The surface covered by this nanobody lies on an antibiotic biosynthesis monooxygenase from Erwiniaceae. It runs from a helical stretch, through a loop with two consecutive prolines, to a strand at the end of the chain, and it mixes hydrophobic side chains with charged ones.

The target sequence: MSDKSIMVVATFAAATGKGNELYDVLNRCVAPSRLEEGNVHYDLYRSVENSDLFLFHETWKSADAIELHESQPHFQALLAGVKDLLAAPPVITKM

The starting nanobody: QVQLQESGGGLVQAGGSLRLSCAASGNTYGLYLMGWYRQAPGKEREFVAAILGEDRTFYADSVKGRFTISRDNAKNTVYLQMNSLKPEDTAVYYCASRFGSYWGQGTQVTVSS

Predicted starting complex, target first:
């Protein structure tokens, strides 16, 4: 089959003073995402040098797995929760 | 794959308005984050505006107050309403999904003085 795993890197930058709130919103998405059948891994990182910067490093089994992930309640909660916490739009790269 | 098609560009006098459209088709995952970028000749592509989810918007400082990004989820379409256009807004405007994961082919906007 032509489907192969897809790596995703997504960076989030908190508005000034919102770093811990952003952490809480992002972190709530981790465990439910790891339970999805299509997830290989779903890891959240926070920058040591700038605690307002966060990165997700994720691998999914297929494009369909990513589509299903984006329909999940935990993903929708992440989108709603970050709404007023961000200094800039997230940067998302698929590889 | 997502396919993005921009439209609505053209020639307009300074102070005028244009509305750009970006229609998405094909595999439509990742549309939760859509944006507009522009590139003038000899310059690097620059961020213009983005919409995250239903209504969280972001704008470059150079367009704040003049441009408005919006979306129509029923049509999988994102819009850029450009008001009070200036000659320095002249560029090819690109629609992008997930900040460069998928790009349209661009639409030319030319603002004459």
């Amino acid at each position: 089959m032509s489907d192969k795993s897809i790596m995703v890197v997504a960076t989030f930058a908190a508005a000034t003073g919102k770093g811990n709130e952003l952490y809480d919103v992002l972190n709530r998405c981790v465990a439910p995402s790891r339970l999805e059948e299509g997830n290989v891994h779903y890891d959240l990182y926070r920058s040591v040098e700038n605690s307002d910067l966060f990165l997700f490093h994720e691998t999914w089994k297929s494009a369909d797995a990513i589509e299903l992930h984006e329909s999940q309640p935990h993903f929708q909660a992440l989108l709603a929760g970050v709404k007023d916490l961000l200094a800039a739009p997230p940067v998302i790269t698929k590889m | 794959q997502v396919q993005l098609q921009e439209s609505g560009g053209g020639l307009v006098q300074a102070g005028g308005s244009l509305r750009l459209s970006c229609a998405a088709s094909g595999n439509t995952y990742g549309l939760y984050l859509m944006g507009w970028y522009r590139q003038a000749p000899g310059k690097e592509r620059e961020f213009v505006a983005a919409i995250l989810g239903e209504d969280r918007t972001f704008y470059a400082d150079s367009v704040k107050g003049r441009f408005t990004i919006s979306r129509d989820n029923a049509k999988n379409t994102v819009y850029l309403q450009m008001n009070s256009l200036k000659p320095e807004d002249t560029a090819v405007y690109y629609c992008a999904s997930r900040f460069g994961s998928y790009w349209g082919q661009g639409t030319q906007v030319t603002v004459s003085s």

All structures here were modelled, and every verdict on binding is a prediction drawn from those models rather than a measurement.

At the start, the binder's CDR1 lay mainly against the helices, CDR2 against the loop and CDR3 along the strand. In each round, a script made one or more substitutions in the current lead. Residues are numbered sequentially along each chain, not by an antibody scheme.

## Round 1: Position 98

We began with binder arginine 98 to lysine, which improved predicted binding. The arginine had rested against target Ile92. The lysine kept that contact and added a salt bridge to target Glu70, which probably outweighed the nearby positive charge of target Lys94. This variant became the current lead.

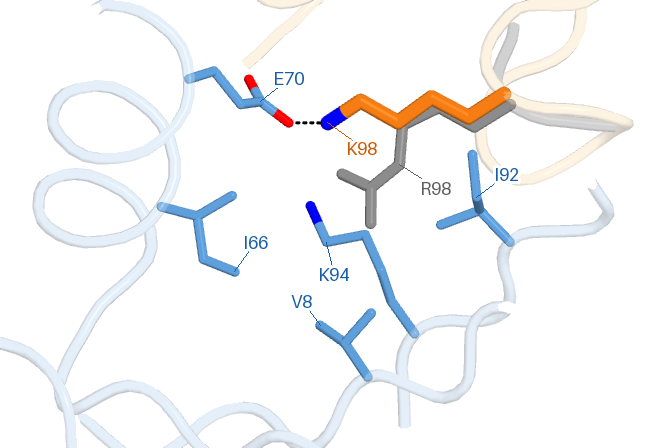
Arginine 98 to lysine, with the old side chain gray, the new one orange and target residues, including Glu70, Ile92 and Lys94, blue. Throughout, dashed lines are the polar contacts of just the one model drawn; some don't hold up in repeat predictions, and the text doesn't count them.

## Round 2: Position 29

Changing tyrosine 29 to phenylalanine reduced predicted binding. In the current lead, the tyrosine touched target Glu70, Ser71 and Gln76. Without its hydroxyl, the ring no longer reached Gln76, suggesting that a polar tip suited this polar patch. Elsewhere, binder Phe99 left target Val91, and binder Tyr102 lost its hydrogen bond to target Lys94. The tyrosine stayed.

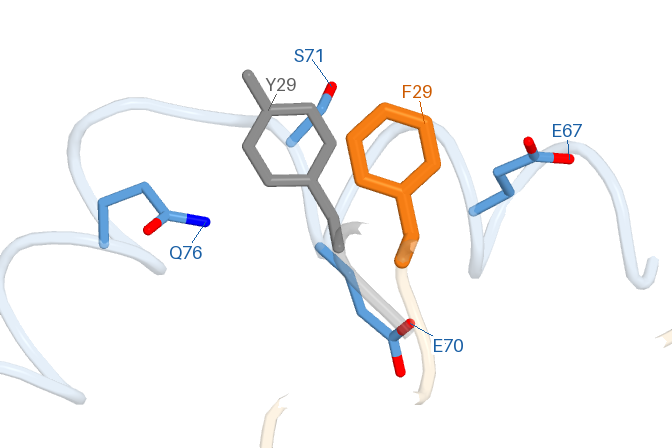
Tyrosine 29 to phenylalanine, beside target Glu70, Ser71 and Gln76.

## Round 3: Positions 29, 32 and 55

Three substitutions came together: tyrosine 29 to serine, tyrosine 32 to arginine and aspartate 55 to asparagine. Predicted binding was greatly reduced, and the nanobody could not be placed reliably. Binder Tyr32 had nestled among target Glu70, Phe75, Leu79 and Ile92, while binder Asp55 had formed a salt bridge with target Lys83. Losing either aromatic ring or that charge pair could have mattered, but the effects cannot be separated.

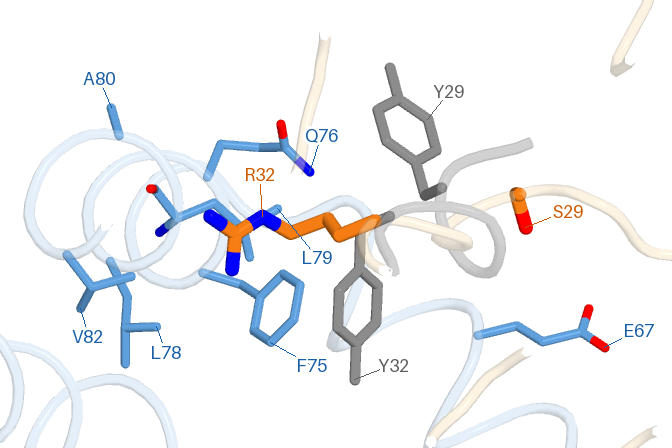
Tyrosine 32 to arginine and tyrosine 29 to serine, laid onto the earlier pose near target Phe75, Gln76 and Leu79.

## Round 4: Position 58

Next came phenylalanine 58 to glutamine, and predicted binding was sharply reduced. The ring had covered Leu86, Ala87, Ala88 and Pro89 in the target's loop. No trustworthy arrangement emerged for the variant, so we can only infer that a polar amide was a poor match for this nonpolar stretch.

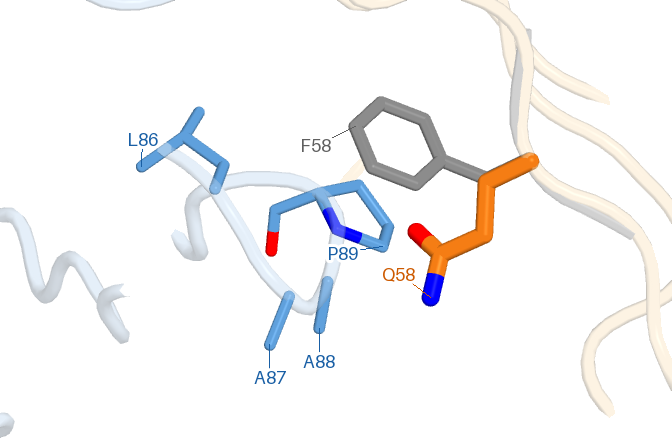
Phenylalanine 58 to glutamine, overlaid on the earlier pose beside target Leu86 through Pro89.

## Round 5: Position 58

Phenylalanine 58 to methionine also reduced predicted binding greatly, leaving the binder's placement uncertain. Methionine is hydrophobic, so a greasy side chain alone was apparently insufficient. The target's loop may favor a flat, rigid ring over a flexible chain.

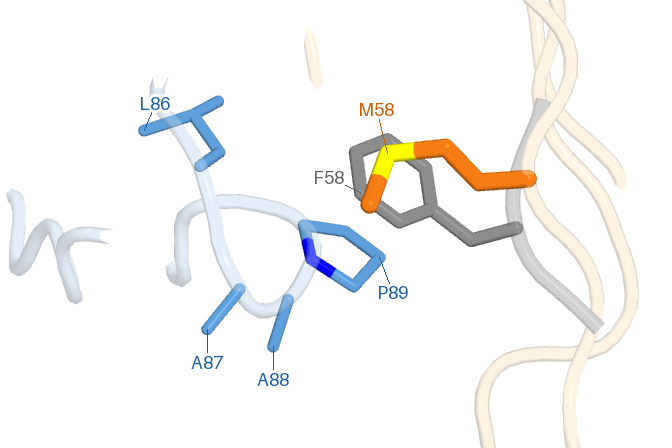
Phenylalanine 58 to methionine, with target Leu86, Ala87, Ala88 and Pro89.

## Round 6: Position 33

With leucine 33 to tyrosine, predicted binding was much reduced. The leucine had leaned on target Pro90. A larger ring with a polar tip might not fit there, although the modelled complex was too uncertain to show this.

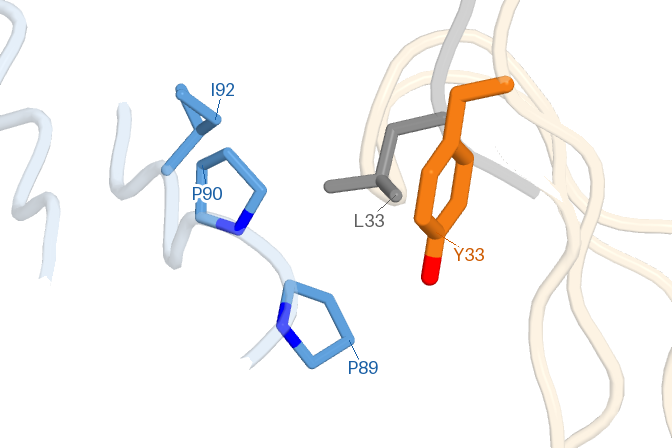
Leucine 33 to tyrosine, near target Pro89, Pro90 and Ile92.

## Round 7: Position 33

The substitution of leucine 33 to valine strongly reduced predicted binding, again without a dependable structure. Valine is shorter and may have failed to reach target Pro90. Excess bulk, then, could not explain both results at this position.

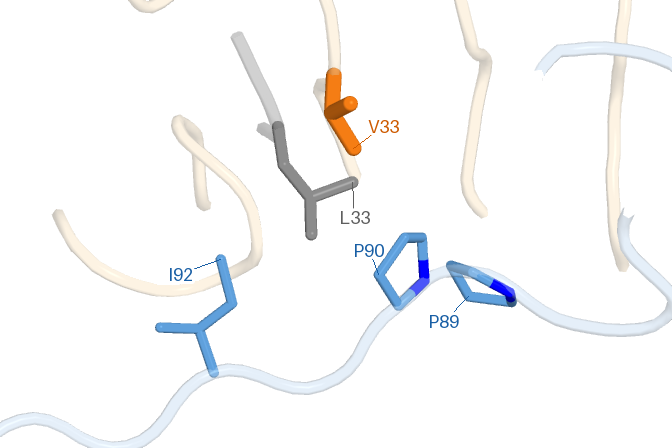
Leucine 33 to valine, alongside target Pro89, Pro90 and Ile92.

## Round 8: Position 102

Tyrosine 102 to phenylalanine left predicted binding essentially unchanged. The hydrogen bond to target Lys94 disappeared, and the ring only grazed that residue. The bond therefore seemed to contribute little, as is common where water can compete. The current lead kept its tyrosine.

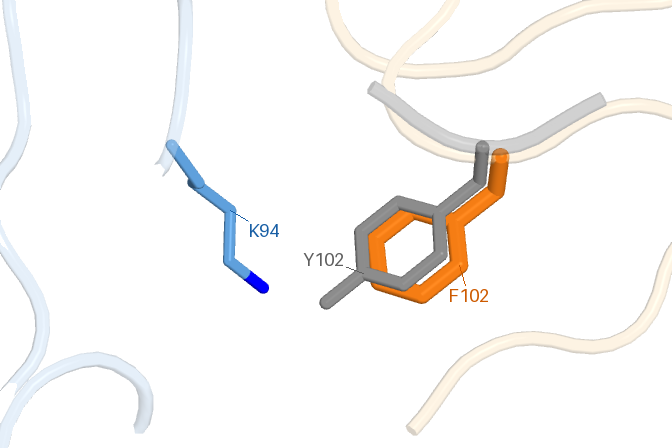
Tyrosine 102 to phenylalanine, next to target Lys94.

## Round 9: Position 56

After the change of arginine 56 to proline, predicted binding was heavily reduced. The arginine had lain against target Lys83 and hydrogen-bonded to the backbone of target Lys83 and Leu86. Proline cannot donate such bonds, and it also constrains the chain. Either could explain why the variant had no convincing position on the target.

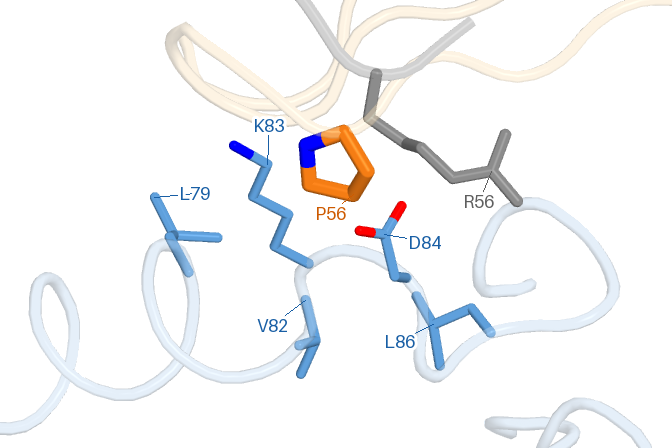
Arginine 56 to proline, near target Lys83, Asp84 and Leu86.

## Round 10: Positions 33, 58 and 99

This round combined leucine 33 to arginine, phenylalanine 58 to tryptophan and phenylalanine 99 to leucine. Predicted binding was greatly reduced, with no reliable complex to inspect. All three original side chains had touched the target between Leu86 and Val91. Putting a charge beside that nonpolar segment was plausibly costly, but no single substitution can take the blame.

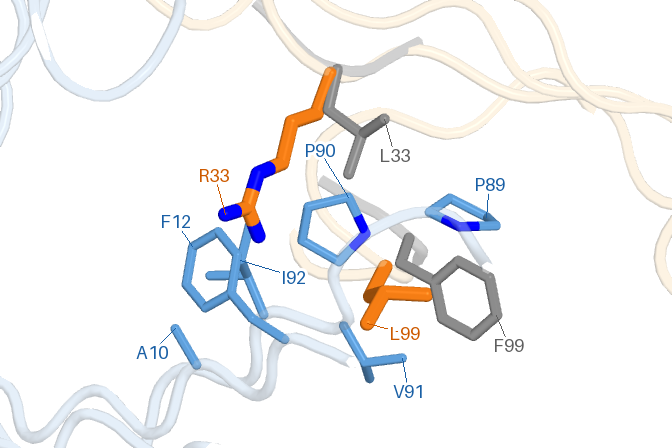
Phenylalanine 99 to leucine and leucine 33 to arginine, laid onto the earlier pose by target Pro89 through Ile92.

## Round 11: Position 58

Changing phenylalanine 58 to glutamate reduced predicted binding severely, and it was unclear where the binder sat. A carboxylate is costly to bury against leucine, alanine and proline. Like glutamine and methionine, glutamate also lacked the aromatic face that this target loop appeared to prefer.

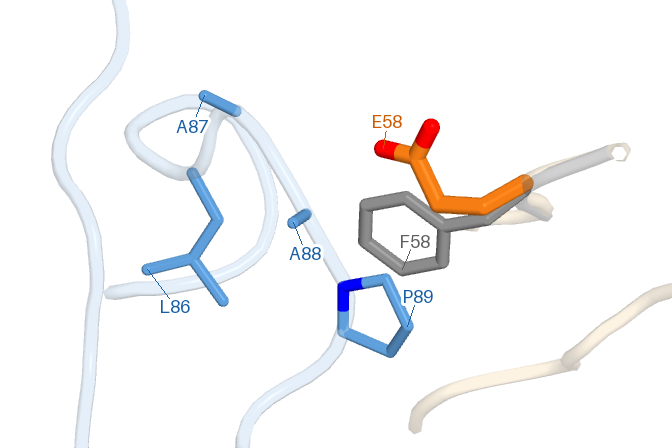
Phenylalanine 58 to glutamate, superimposed on the earlier pose at target Leu86 through Pro89.

## Round 12: Position 33

For leucine 33 to isoleucine, predicted binding was greatly reduced, and no settled placement emerged. These residues share their size and hydrophobic character but branch differently. Together with tyrosine and valine, this suggested that leucine's exact shape mattered, though its contact with target Pro90 hardly explains so large an effect.

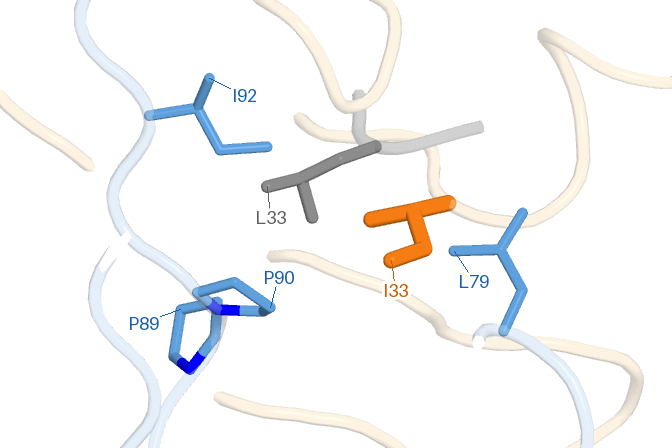
Leucine 33 to isoleucine, with target Leu79, Pro89, Pro90 and Ile92.

## Round 13: Positions 32, 56 and 101

Together, tyrosine 32 to asparagine, arginine 56 to threonine and serine 101 to leucine sharply reduced predicted binding. Binder Asn32 still touched target Phe75 and Leu79, but not Glu70 or Ile92. Binder Thr56 lost the arginine's backbone hydrogen bonds and merely brushed target Lys83. Binder Leu101 traded a hydrogen bond to the backbone of target Ile92 for contact with target Lys94.

Binder Lys98 and Phe99 also lost contacts on the strand. Gains elsewhere, including a hydrogen bond from binder Asn27 to target Glu67, apparently could not compensate. The current lead still carried only the Lys98 substitution.

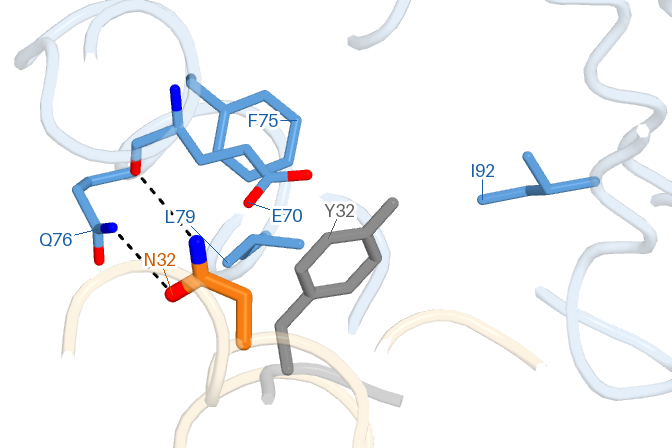
Tyrosine 32 to asparagine, among target Glu70, Phe75, Leu79 and Ile92.

## Round 14: Position 53

Glycine 53 to leucine improved predicted binding. The glycine had made no lasting contact, whereas the leucine reached target Leu79 and Lys83, and neighboring binder Leu52 now touched that lysine too. The gain probably came from covering more nonpolar surface, which includes a lysine's hydrocarbon stem. This substitution was carried forward.

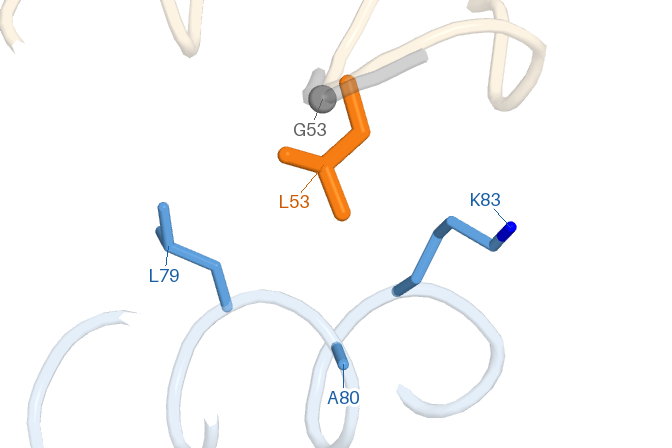
Glycine 53 to leucine, beside target Leu79, Ala80 and Lys83.

## Round 15: Positions 52, 53 and 101

With leucine 52 to phenylalanine, leucine 53 to tyrosine and serine 101 to tryptophan, predicted binding was improved. Where binder Leu52 had touched only target Lys83, the phenylalanine also reached target Leu79, Val82, Leu86 and Pro90. Binder Tyr53 lay on target Leu79 and Ala80. Binder Trp101 preserved the hydrogen bond to the backbone of target Ile92 while spreading over target Val8, Ile66, Ile92 and Lys94.

Binder Tyr102 lost its hydrogen bond, which had already looked dispensable. Broader hydrophobic packing likely explained the gain, although no one ring can be credited. All three joined the current lead.

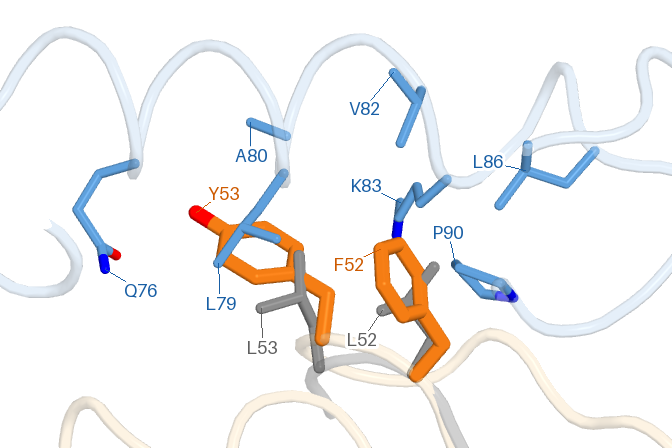
Leucine 52 to phenylalanine and leucine 53 to tyrosine, with target Leu79, Ala80, Val82, Lys83, Leu86 and Pro90.

## Round 16: Position 99

Changing phenylalanine 99 to asparagine improved predicted binding. The asparagine maintained the contact with target Val91 and added hydrogen bonds to the backbone of target Pro90 and Ile92. Even a hydrophobic segment has a polar backbone, and an amide, able both to donate and to accept, seemed well matched to it. The substitution was kept.

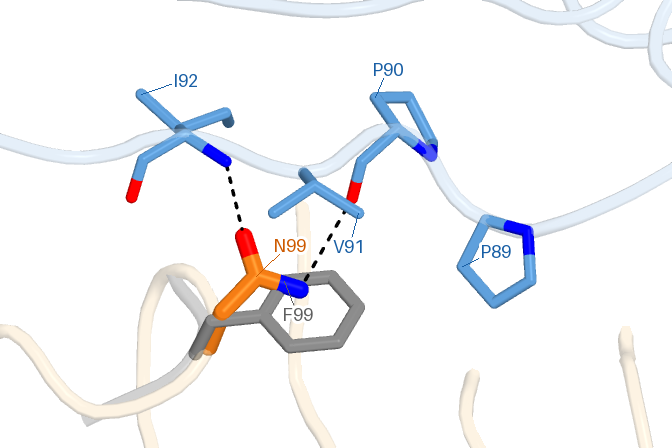
Phenylalanine 99 to asparagine, beside target Pro90, Val91 and Ile92.

## The resulting design

That variant was the best overall, with predicted binding greatly improved over the start and a confidently modelled interface. Its new residues were Phe52, Tyr53, Lys98, Asn99 and Trp101.

Its sequence: QVQLQESGGGLVQAGGSLRLSCAASGNTYGLYLMGWYRQAPGKEREFVAAIFYEDRTFYADSVKGRFTISRDNAKNTVYLQMNSLKPEDTAVYYCASKNGWYWGQGTQVTVSS

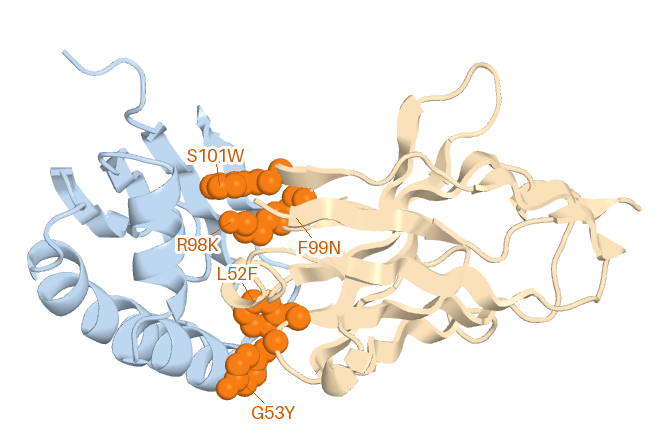
The whole final complex, with the target pale blue, the binder pale orange and side chains that differ from the start as orange spheres.

So what did this target want? At its proline loop, the predictions favored keeping binder Leu33 and Phe58, with Phe47 and Ala50 alongside. Around target Lys83, the favored designs retained binder Asp55 for a salt bridge and Arg56 for backbone hydrogen bonds. Over the helices, they carried aromatic rings at binder positions 29, 32, 52 and 53, and paired binder Lys98 with target Glu70. Along the strand, they combined a small amide at binder position 99 with a large aromatic at 101, while the hydroxyl of binder Tyr102 mattered little.

The predictions argued against nonaromatic residues at binder position 58, proline at 56, removing the hydroxyl at 29, and even close relatives of leucine at 33. They favored preserving those anchors while covering nearby hydrophobic surface and giving the target's exposed backbone hydrogen-bonding partners.